# Mutating a minibinder against a bacterial CoA pyrophosphatase

The target, a bacterial CoA pyrophosphatase: MAPNPKNRKNAPRNYEPQHDDFRNSSVLVPLRDWNGELEIVLTLRTASINHGGQISFPGGGREGDETIEETALREAQEEIGLYPESVEVAGTLTSLYVGHSDNMVTPVVGFLNKPQKFTPNPNEVDEVFSVSLLELAGDNNRNLEEWDLRGVPYNVPYWSIHRVPLWGATAMILNELIELYREFIAAREKS

The starting binder: SLKEFLKKLRVEAKEEIEKTAGEPVTDELINRRFAKVRKVIQEEAEEPIELLEFYAYVLLKLMSR

The predicted pose of the binder on its target:
Amino acid sequence: MAPNPKNRKNAPRNYEPQHDDFRNSSVLVPLRDWNGELEIVLTLRTASINHGGQISFPGGGREGDETIEETALREAQEEIGLYPESVEVAGTLTSLYVGHSDNMVTPVVGFLNKPQKFTPNPNEVDEVFSVSLLELAGDNNRNLEEWDLRGVPYNVPYWSIHRVPLWGATAMILNELIELYREFIAAREKS
Amino acid sequence: SLKEFLKKLRVEAKEEIEKTAGEPVTDELINRRFAKVRKVIQEEAEEPIELLEFYAYVLLKLMSR
């Protein structure tokens, strides 16, 4: 799901850290049951912030002595009013290095143990929405297109499940979760 | 049923660990890996079943990393 440059010499993307002194961040990958559907919760970032207007998971930079899990829960509460005590953490997905901001992002998979409605913080989040895992696992909403990213052409994989495309780091994280979901569905059906 | 899925998942997890380790794995090790699953589900959370099944699946998959 990573954007792939058409000419690697003109637009190398650095997916690995060049040193050990990178910033640490985490995102929450929030999963819930809503009216009988297994869903994932996402945000549309406010236009005026970094990566504004893009779909992302709630999250941000580690502060003080908190763990990566504590960071993800704190940011989710700040951004969408999620109740941290409602989250059963199942573990972390593969960390993703963002060379542009020298930032290692660790996705924290969290299962919401009760229904809740979210309140977007308008300083950071324009919209909170959800998508069924079954819909994301299907092939009909996956696309590949050429985009001009800061003057360089890329072949960009994305999901078309919202009026704004789901792509980039968010899509890379989501793809790992959806592969787990597909494996799970196969395991359920063997019974 | 949720109980049947969890029983199957426990067997599959034990087999996967034994294959990687190359030797039999004790019941105590498997019990420790399942302790969090049992705690969350033993509080009579029978629904929503797919969420609970996926939670158990993901927890055990990520613990093996």
């Amino acid at each position: 799901m990573a954007p792939n440059p058409k000419n690697r010499k003109n637009a190398p993307r650095n997916y690995e850290p060049q040193h050990d002194d990178f910033r640490n961040s985490s995102v929450l990958v929030p999963l819930r049951d809503w009216n009988g559907e297994l869903e994932i919760v996402l945000t549309l970032r406010t236009a005026s912030i970094n990566h504004g207007g893009q779909i992302s998971f709630p999250g941000g930079g580690r502060e003080g002595d908190e763990t990566i899990e504590e960071t993800a829960l704190r940011e989710a509460q700040e951004e969408i009013g999620l109740y941290p005590e409602s989250v059963e953490v199942a573990g972390t997905l593969t960390s993703l290095y963002v060379g542009h901001s020298d930032n290692m992002v660790t996705p924290v998979v969290g299962f919401l143990n009760k229904p809740q409605k979210f309140t977007p913080n308008p300083n950071e989040v324009d919209e909170v929405f959800s998508v069924s895992l079954l819909e994301l696992a299907g092939d009909n909403n996956r696309n590949l297109e050429e985009w001009d990213l800061r003057g360089v052409p890329y072949n960009v994989p994305y999901w078309s499940i919202h009026r704004v495309p789901l792509w980039g780091a968010t899509a890379m994280i989501l793809n790992e979760l959806i592969e787990l979901y597909r494996e799970f569905i196969a395991a359920r059906e063997k019974s | 049923s949720l109980k049947e899925f969890l029983k199957k998942l426990r067997v599959e997890a034990k087999e996967e660990i034994e294959k990687t380790a190359g030797e039999p794995v004790t019941d105590e090790l498997i019990n420790r890996r399942f302790a969090k699953v049992r705690k969350v589900i033993q509080e009579e959370a029978e629904e929503p079943i797919e969420l609970l099944e996926f939670y158990a699946y993901v927890l055990l998959k990520l613990m093996s990393r």

All structures and effects on binding described here were predictions, and none was measured.

## 1. Leu6Met/Arg10Phe/Leu51Phe

When Leu6Met/Arg10Phe/Leu51Phe was made in the starting binder, predicted binding went up sharply. In helix 1, Leu6 had made no lasting contact, whereas Met6 reached the target's Glu88, Phe111 and Asn113. Position 10 stayed off the interface. In helix 3, Phe51 offered a larger nonpolar surface to the leucine's former partners, target Arg32, Asp33, Leu38 and Phe111. No single mutation could be credited, and all three were carried forward as the parent sequence.

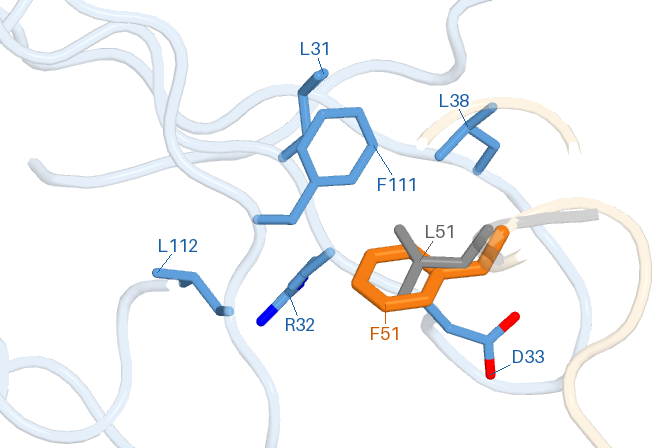
Leu51Phe, with the old side chain in gray, the new in orange, and target residues including Arg32, Asp33, Leu38 and Phe111 in blue. In every panel, a dashed line is a polar contact in that particular model; some don't hold up in repeat predictions, and the text doesn't count them.

## 2. Arg38Gln/Phe51Asp/Lys61Arg

With Arg38Gln/Phe51Asp/Lys61Arg, the binder was expected to bind much less tightly. Arg38, in helix 2, had hydrogen-bonded to target Ser191 and the backbone of Arg188; glutamine did neither. Asp51 lost target Arg32 and Phe111 and put a negative charge beside Asp33, probably a poor exchange. Arg61, in helix 3, preserved the lysine's salt bridge to target Glu183.

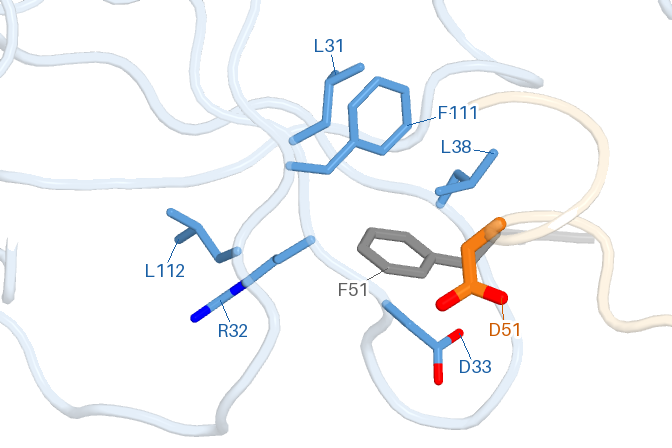
Phe51Asp near target Asp33, Leu38 and Phe111.

## 3. Leu2Asn/Leu62Thr

Leu2Asn/Leu62Thr appeared in the model to impair binding severely. In helix 1, Asn2 gave up the contact with target Asn113. Late in helix 3, Leu62 had rested against target Gly91 and Leu93, while threonine instead hydrogen-bonded to the backbone of Ala90. That bond may not have repaid the lost nonpolar packing, although helix 1 also lost other contacts.

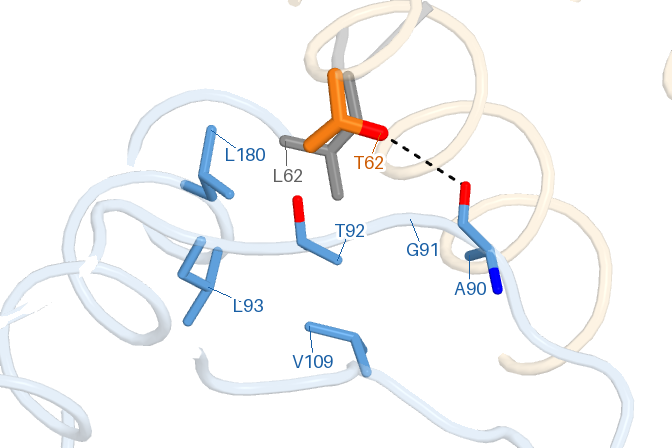
Leu62Thr near target Ala90, Gly91 and Leu93.

## 4. Arg38Glu/Glu53Val

Applied to the parent sequence, Arg38Glu/Glu53Val strongly disfavored predicted binding. Glu38 made no lasting contact, even though its charge complemented target Arg188. Val53, in helix 3, still touched target Phe184 but could not form the glutamate's salt bridge to Arg188. Removing both polar links to that arginine plausibly loosened this edge of the interface.

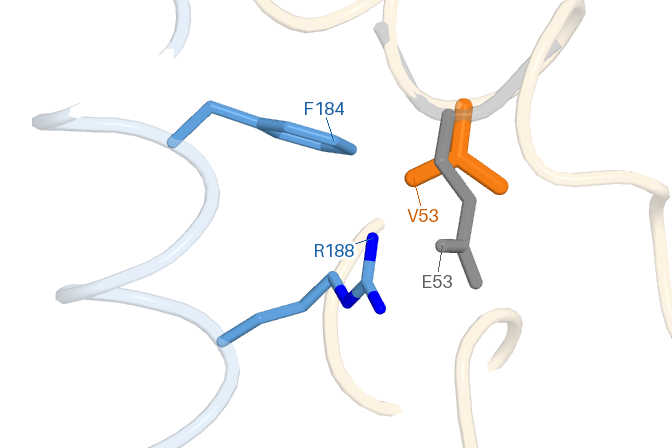
Glu53Val beside target Phe184 and Arg188.

## 5. Glu53Asp/Phe54Tyr/Leu62Val

With Glu53Asp/Phe54Tyr/Leu62Val, the binder likely ranked far below the parent sequence. It could not be placed reliably, so only the old contacts offered clues. Phe54, in helix 3, had filled a hydrophobic pocket formed by target Leu31, Leu38, Phe111, Leu133, Leu177, Tyr181 and Phe184, where an added hydroxyl might be hard to bury. The other mutations shortened the side chains facing target Arg188 and Leu93.

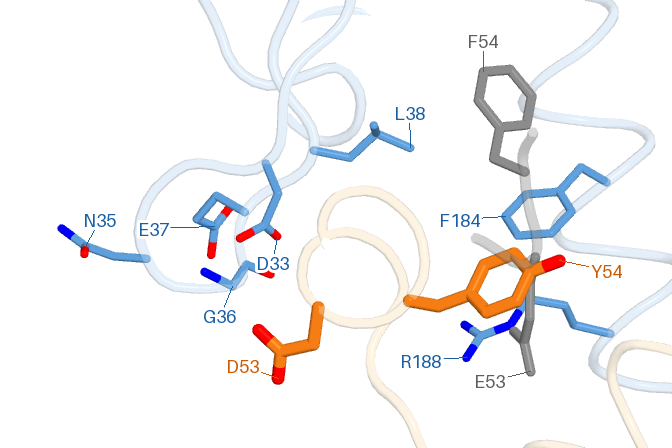
Phe54Tyr and Glu53Asp laid onto the parent's pose, near target Leu38, Phe184 and Arg188.

## 6. Arg38Tyr/Tyr57Lys

When Arg38Tyr/Tyr57Lys was applied, predicted binding went down steeply. No dependable complex emerged. The variant replaced the hydrogen-bonding arginine in helix 2 and the helix 3 ring that had lain against target Glu183 and Phe184. Lysine might in principle have paired with Glu183, but it offered no flat face for Phe184. Either change could have been responsible.

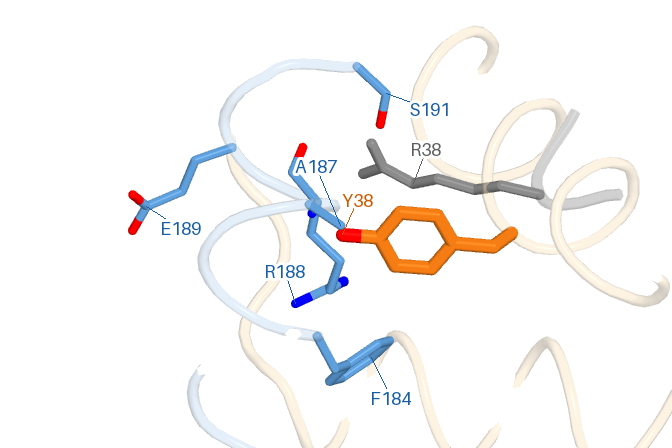
Arg38Tyr laid onto the parent's pose, near target Arg188 and Ser191.

## 7. Leu2Met/Glu53Tyr/Leu59Met

Making Leu2Met/Glu53Tyr/Leu59Met lowered predicted binding greatly. Met59, in helix 3, kept the leucine's contact with target Ala90, and Tyr53 kept Phe184 but lost the salt bridge to Arg188. Met2 touched target Arg188 instead of Asn113, while binder Lys3 and Met6 lost contacts, suggesting that helix 1 had shifted.

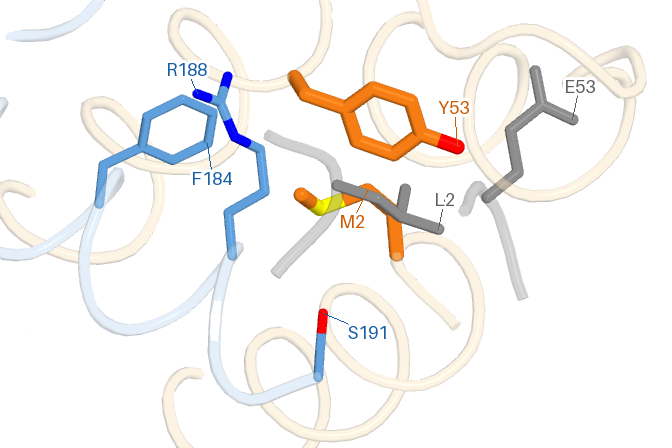
Leu2Met and Glu53Tyr near target Phe184, Arg188 and Ser191, with the old binder laid onto the new pose.

## 8. Phe34His/Glu50Asp/Glu53Asp

With Phe34His/Glu50Asp/Glu53Asp, much weaker binding was expected. Phe34, in helix 2, had covered target Phe184, Ala187 and Arg188; histidine retained only Phe184. In helix 3, Asp50 took over the salt bridge to Arg188 from position 53, but abandoned target Leu38, Phe184 and a hydrogen bond to Tyr181. Keeping the charges was apparently not enough when the smaller side chains covered less surface.

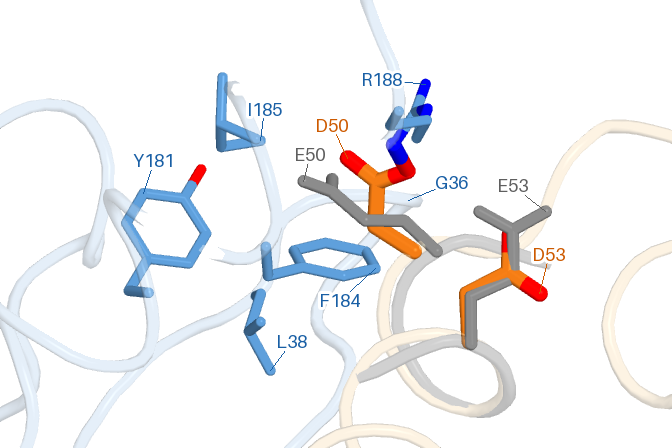
Glu50Asp and Glu53Asp near target Tyr181, Phe184 and Arg188.

## 9. Met6Asn/Phe54Met

Met6Asn/Phe54Met appeared to weaken modeled binding substantially. Asn6 only grazed target Asn113 and lost Glu88 and Phe111. Met54 stayed in the hydrophobic pocket but no longer reached target Leu31, Leu133 or Leu177. This suggested that a flexible chain filled the pocket less well than a ring, though the mutations were not tested separately.

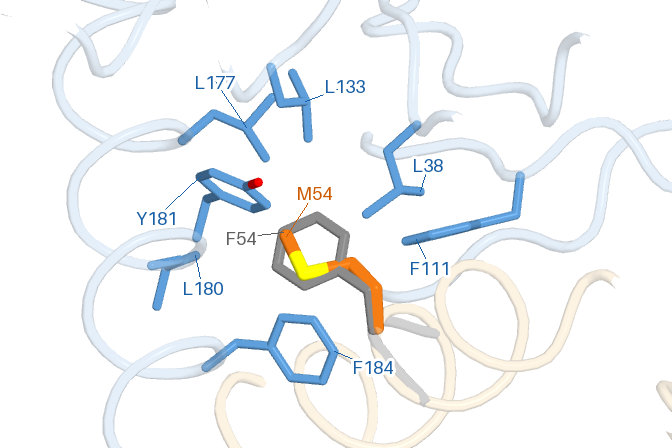
Phe54Met among target Leu38, Phe111, Leu133, Leu177, Tyr181 and Phe184.

## 10. Glu50Ile/Phe54Tyr/Leu62Ala

Applied to the parent sequence, Glu50Ile/Phe54Tyr/Leu62Ala was predicted to disfavor binding heavily. The binder's position was left uncertain. Isoleucine could not hydrogen-bond to target Tyr181, and alanine was probably too short to reach Leu93. Tyr54 had now twice accompanied an unresolved complex, but always with a smaller residue at position 62, so its hydroxyl remained only a suspect.

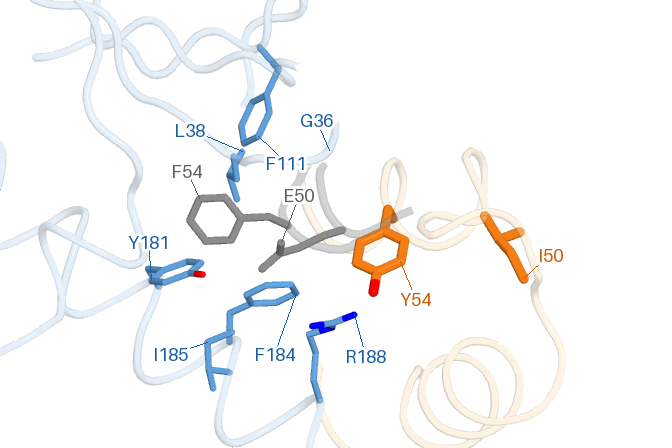
Phe54Tyr and Glu50Ile laid onto the parent's pose, near target Leu38, Phe111, Tyr181 and Phe184.

## 11. Leu2Val/Phe51Leu/Glu53Pro

Leu2Val/Phe51Leu/Glu53Pro likely placed the binder well below the parent sequence. Leu51 kept all the phenylalanine's partners, while Val2 lost target Asn113. Pro53 still touched target Phe184 but forfeited the salt bridge to Arg188. Lacking a backbone amide hydrogen, proline may also have strained helix 3 right beside Phe54.

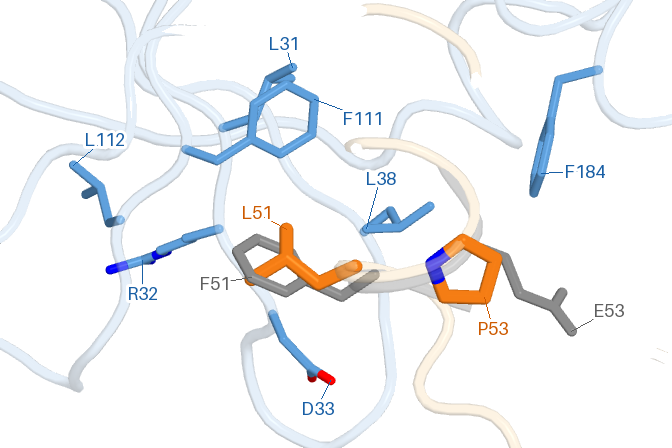
Phe51Leu and Glu53Pro near target Asp33, Leu38, Phe111 and Phe184.

## 12. Glu53His/Tyr55Glu/Leu59Ile

With Glu53His/Tyr55Glu/Leu59Ile applied, predicted binding fell markedly. The model found no trustworthy arrangement. Tyr55, in helix 3, had lain against target Glu88, Ala90 and Phe111, so glutamate presumably removed aromatic packing and brought like charges together. His53 gave up the acid that paired with target Arg188, while Ile59 was a milder change opposite Ala90.

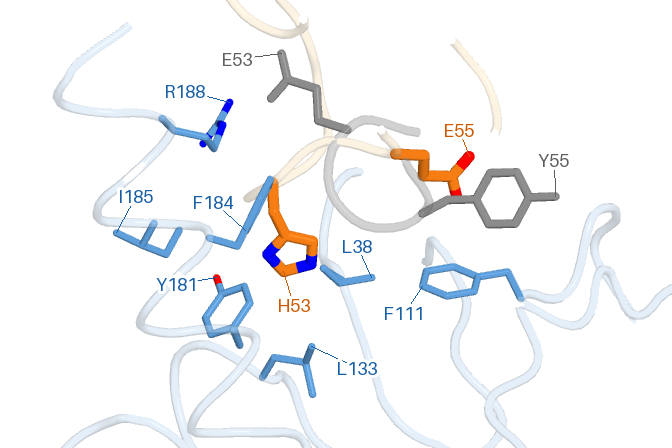
Tyr55Glu and Glu53His laid onto the parent's pose, near target Phe111, Phe184 and Arg188.

## 13. Lys14Glu/Pro48Asn

Making Lys14Glu/Pro48Asn raised predicted binding. Pro48, in the loop before helix 3, had simply touched target Asp33; asparagine kept that contact and added a hydrogen bond to it. This was the visible gain, but position 14, off the interface in helix 1, could have contributed indirectly. Both mutations entered the parent sequence.

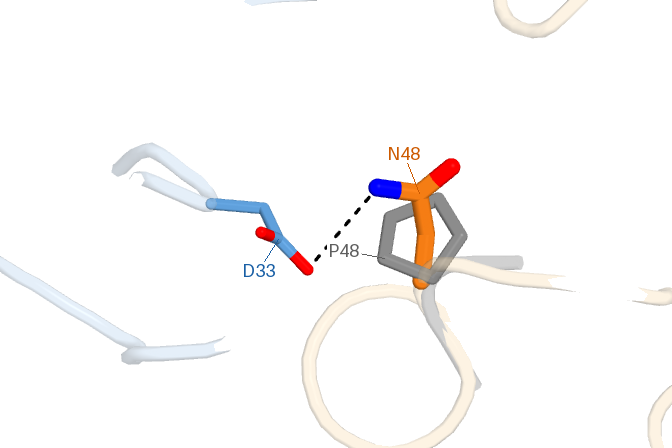
Pro48Asn beside target Asp33.

## 14. Glu53Asp/Leu62Phe

With Glu53Asp/Leu62Phe, the binder was expected to bind about as tightly as before. Asp53 maintained both the contact with target Phe184 and the salt bridge to Arg188, suggesting that either acid could serve. Phe62 left target Leu93 but spread across Ala90, Gly91, Thr92 and Val109. Binder Glu50 and Tyr57 meanwhile lost polar links, perhaps offsetting any gain. The parent sequence was retained.

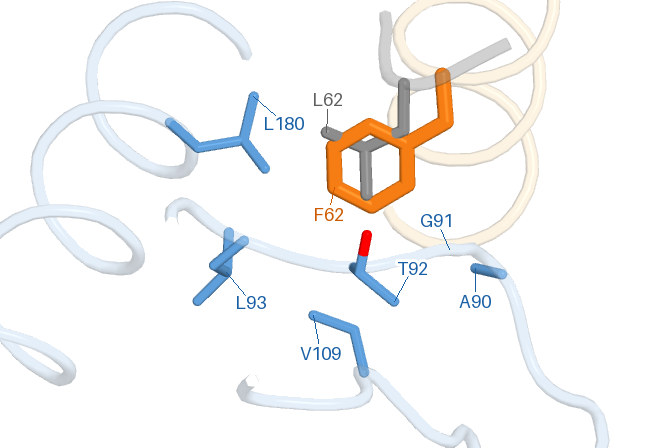
Leu62Phe near target Ala90, Gly91, Thr92, Leu93 and Val109.

## 15. Leu2Val/Leu59Val

Leu2Val/Leu59Val appeared to leave modeled binding essentially unaffected. The valines kept the leucines' contacts, Val2 with target Asn113 and Val59 with Ala90. Smaller nonpolar side chains seemed sufficient here, which made Val2 a less likely culprit in variant 11. Neither mutation was carried forward.

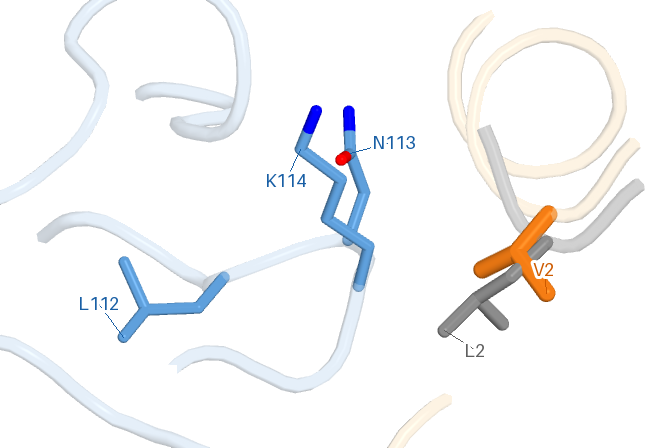
Leu2Val near target Leu112, Asn113 and Lys114.

## 16. Phe51Leu/Tyr57Asp

Applied to the parent sequence, Phe51Leu/Tyr57Asp sharply disfavored predicted binding. No reliable complex was obtained. Tyr57 had hydrogen-bonded to target Glu183 and lain against Phe184 and Ala187; aspartate removed the ring and would probably repel Glu183. Since Leu51 had fitted in the starting binder, Asp57 was the likelier cause.

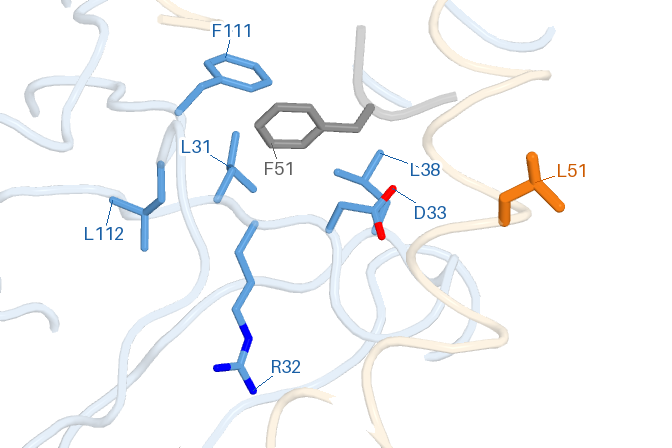
Phe51Leu laid onto the parent's pose, near target Arg32, Asp33, Leu38 and Phe111.

## 17. Phe34Thr/Glu50Asn/Phe51Trp

With Phe34Thr/Glu50Asn/Phe51Trp, the binder likely ranked below the parent sequence. Thr34 lost target Phe184, Ala187 and Arg188. Glu50 had formed a salt bridge to Arg188 in this parent, and asparagine substituted a hydrogen bond while leaving Leu38 and Phe184. Trp51 extended to target Leu38, Leu112 and Asn113, but binder Met6 lost Phe111 and Asn113, perhaps crowded out by the larger ring.

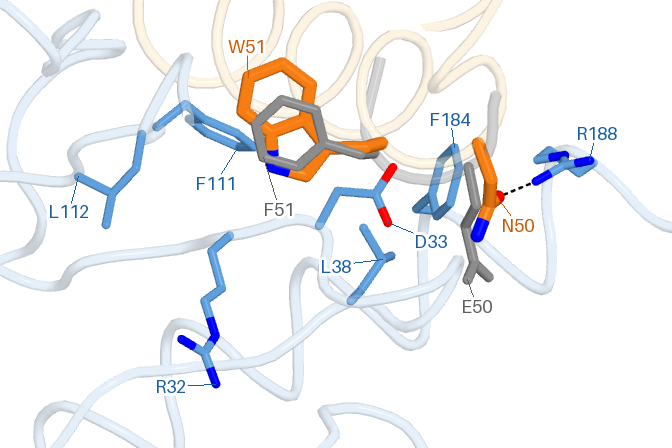
Phe51Trp and Glu50Asn near target Leu38, Phe111, Leu112, Phe184 and Arg188.

## 18. Met6Leu/Asn48Phe/Phe51Leu

When Met6Leu/Asn48Phe/Phe51Leu was applied, predicted binding stayed roughly flat. Leu6 kept target Glu88 and Asn113 but lost Phe111, Phe48 touched Asp33 without a hydrogen bond, and Leu51 kept its partners and added Leu38. Reversing two mutations from variant 1 thus cost little in this context, so the contacts did not fully explain that earlier gain. The parent sequence stood.

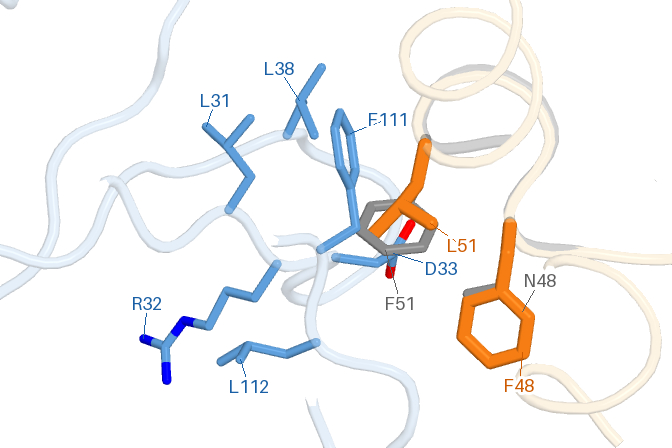
Phe51Leu near target Arg32, Asp33, Leu38 and Phe111.

## The final design and what the target wants

The best design was variant 13, which carried Leu6Met/Arg10Phe/Lys14Glu/Pro48Asn/Leu51Phe and was predicted to bind far better than the starting binder.

Its sequence: SLKEFMKKLFVEAEEEIEKTAGEPVTDELINRRFAKVRKVIQEEAEENIEFLEFYAYVLLKLMSR

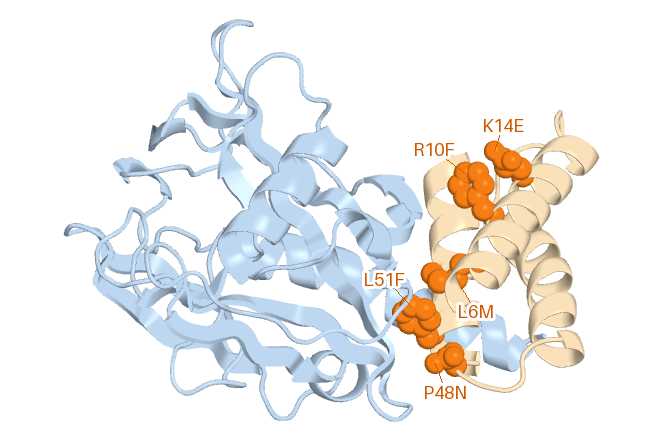
The final complex, with the target in pale blue, the binder in pale orange and side chains that differ from the start as orange spheres.

Because mutations always came in groups, preferences at single positions remained inferences. The predictions favored an interface carried by helix 3, with Phe54 filling the target's hydrophobic pocket, Tyr55 against target Phe111, and Tyr57 against Glu183 and Phe184. Binder positions 51 and 62 suited leucine or phenylalanine, while valine sufficed at 2 and 59, and methionine or leucine at 6.

Around target Arg188, the predictions favored binder Phe34, Arg38, Glu50 and an acid at position 53. Binder Asn48 supplied a hydrogen bond to target Asp33, though it was replaceable. Binder Lys61 and Arg65 paired with target Glu183 and Glu176, but neither was tested with its charge removed.

The predictions argued against acids at binder positions 51, 55 and 57, each near a target carboxylate. They also disfavored variants that replaced Phe34, Arg38, Glu50 or Phe54, shrank Leu62, or removed the charge at position 53.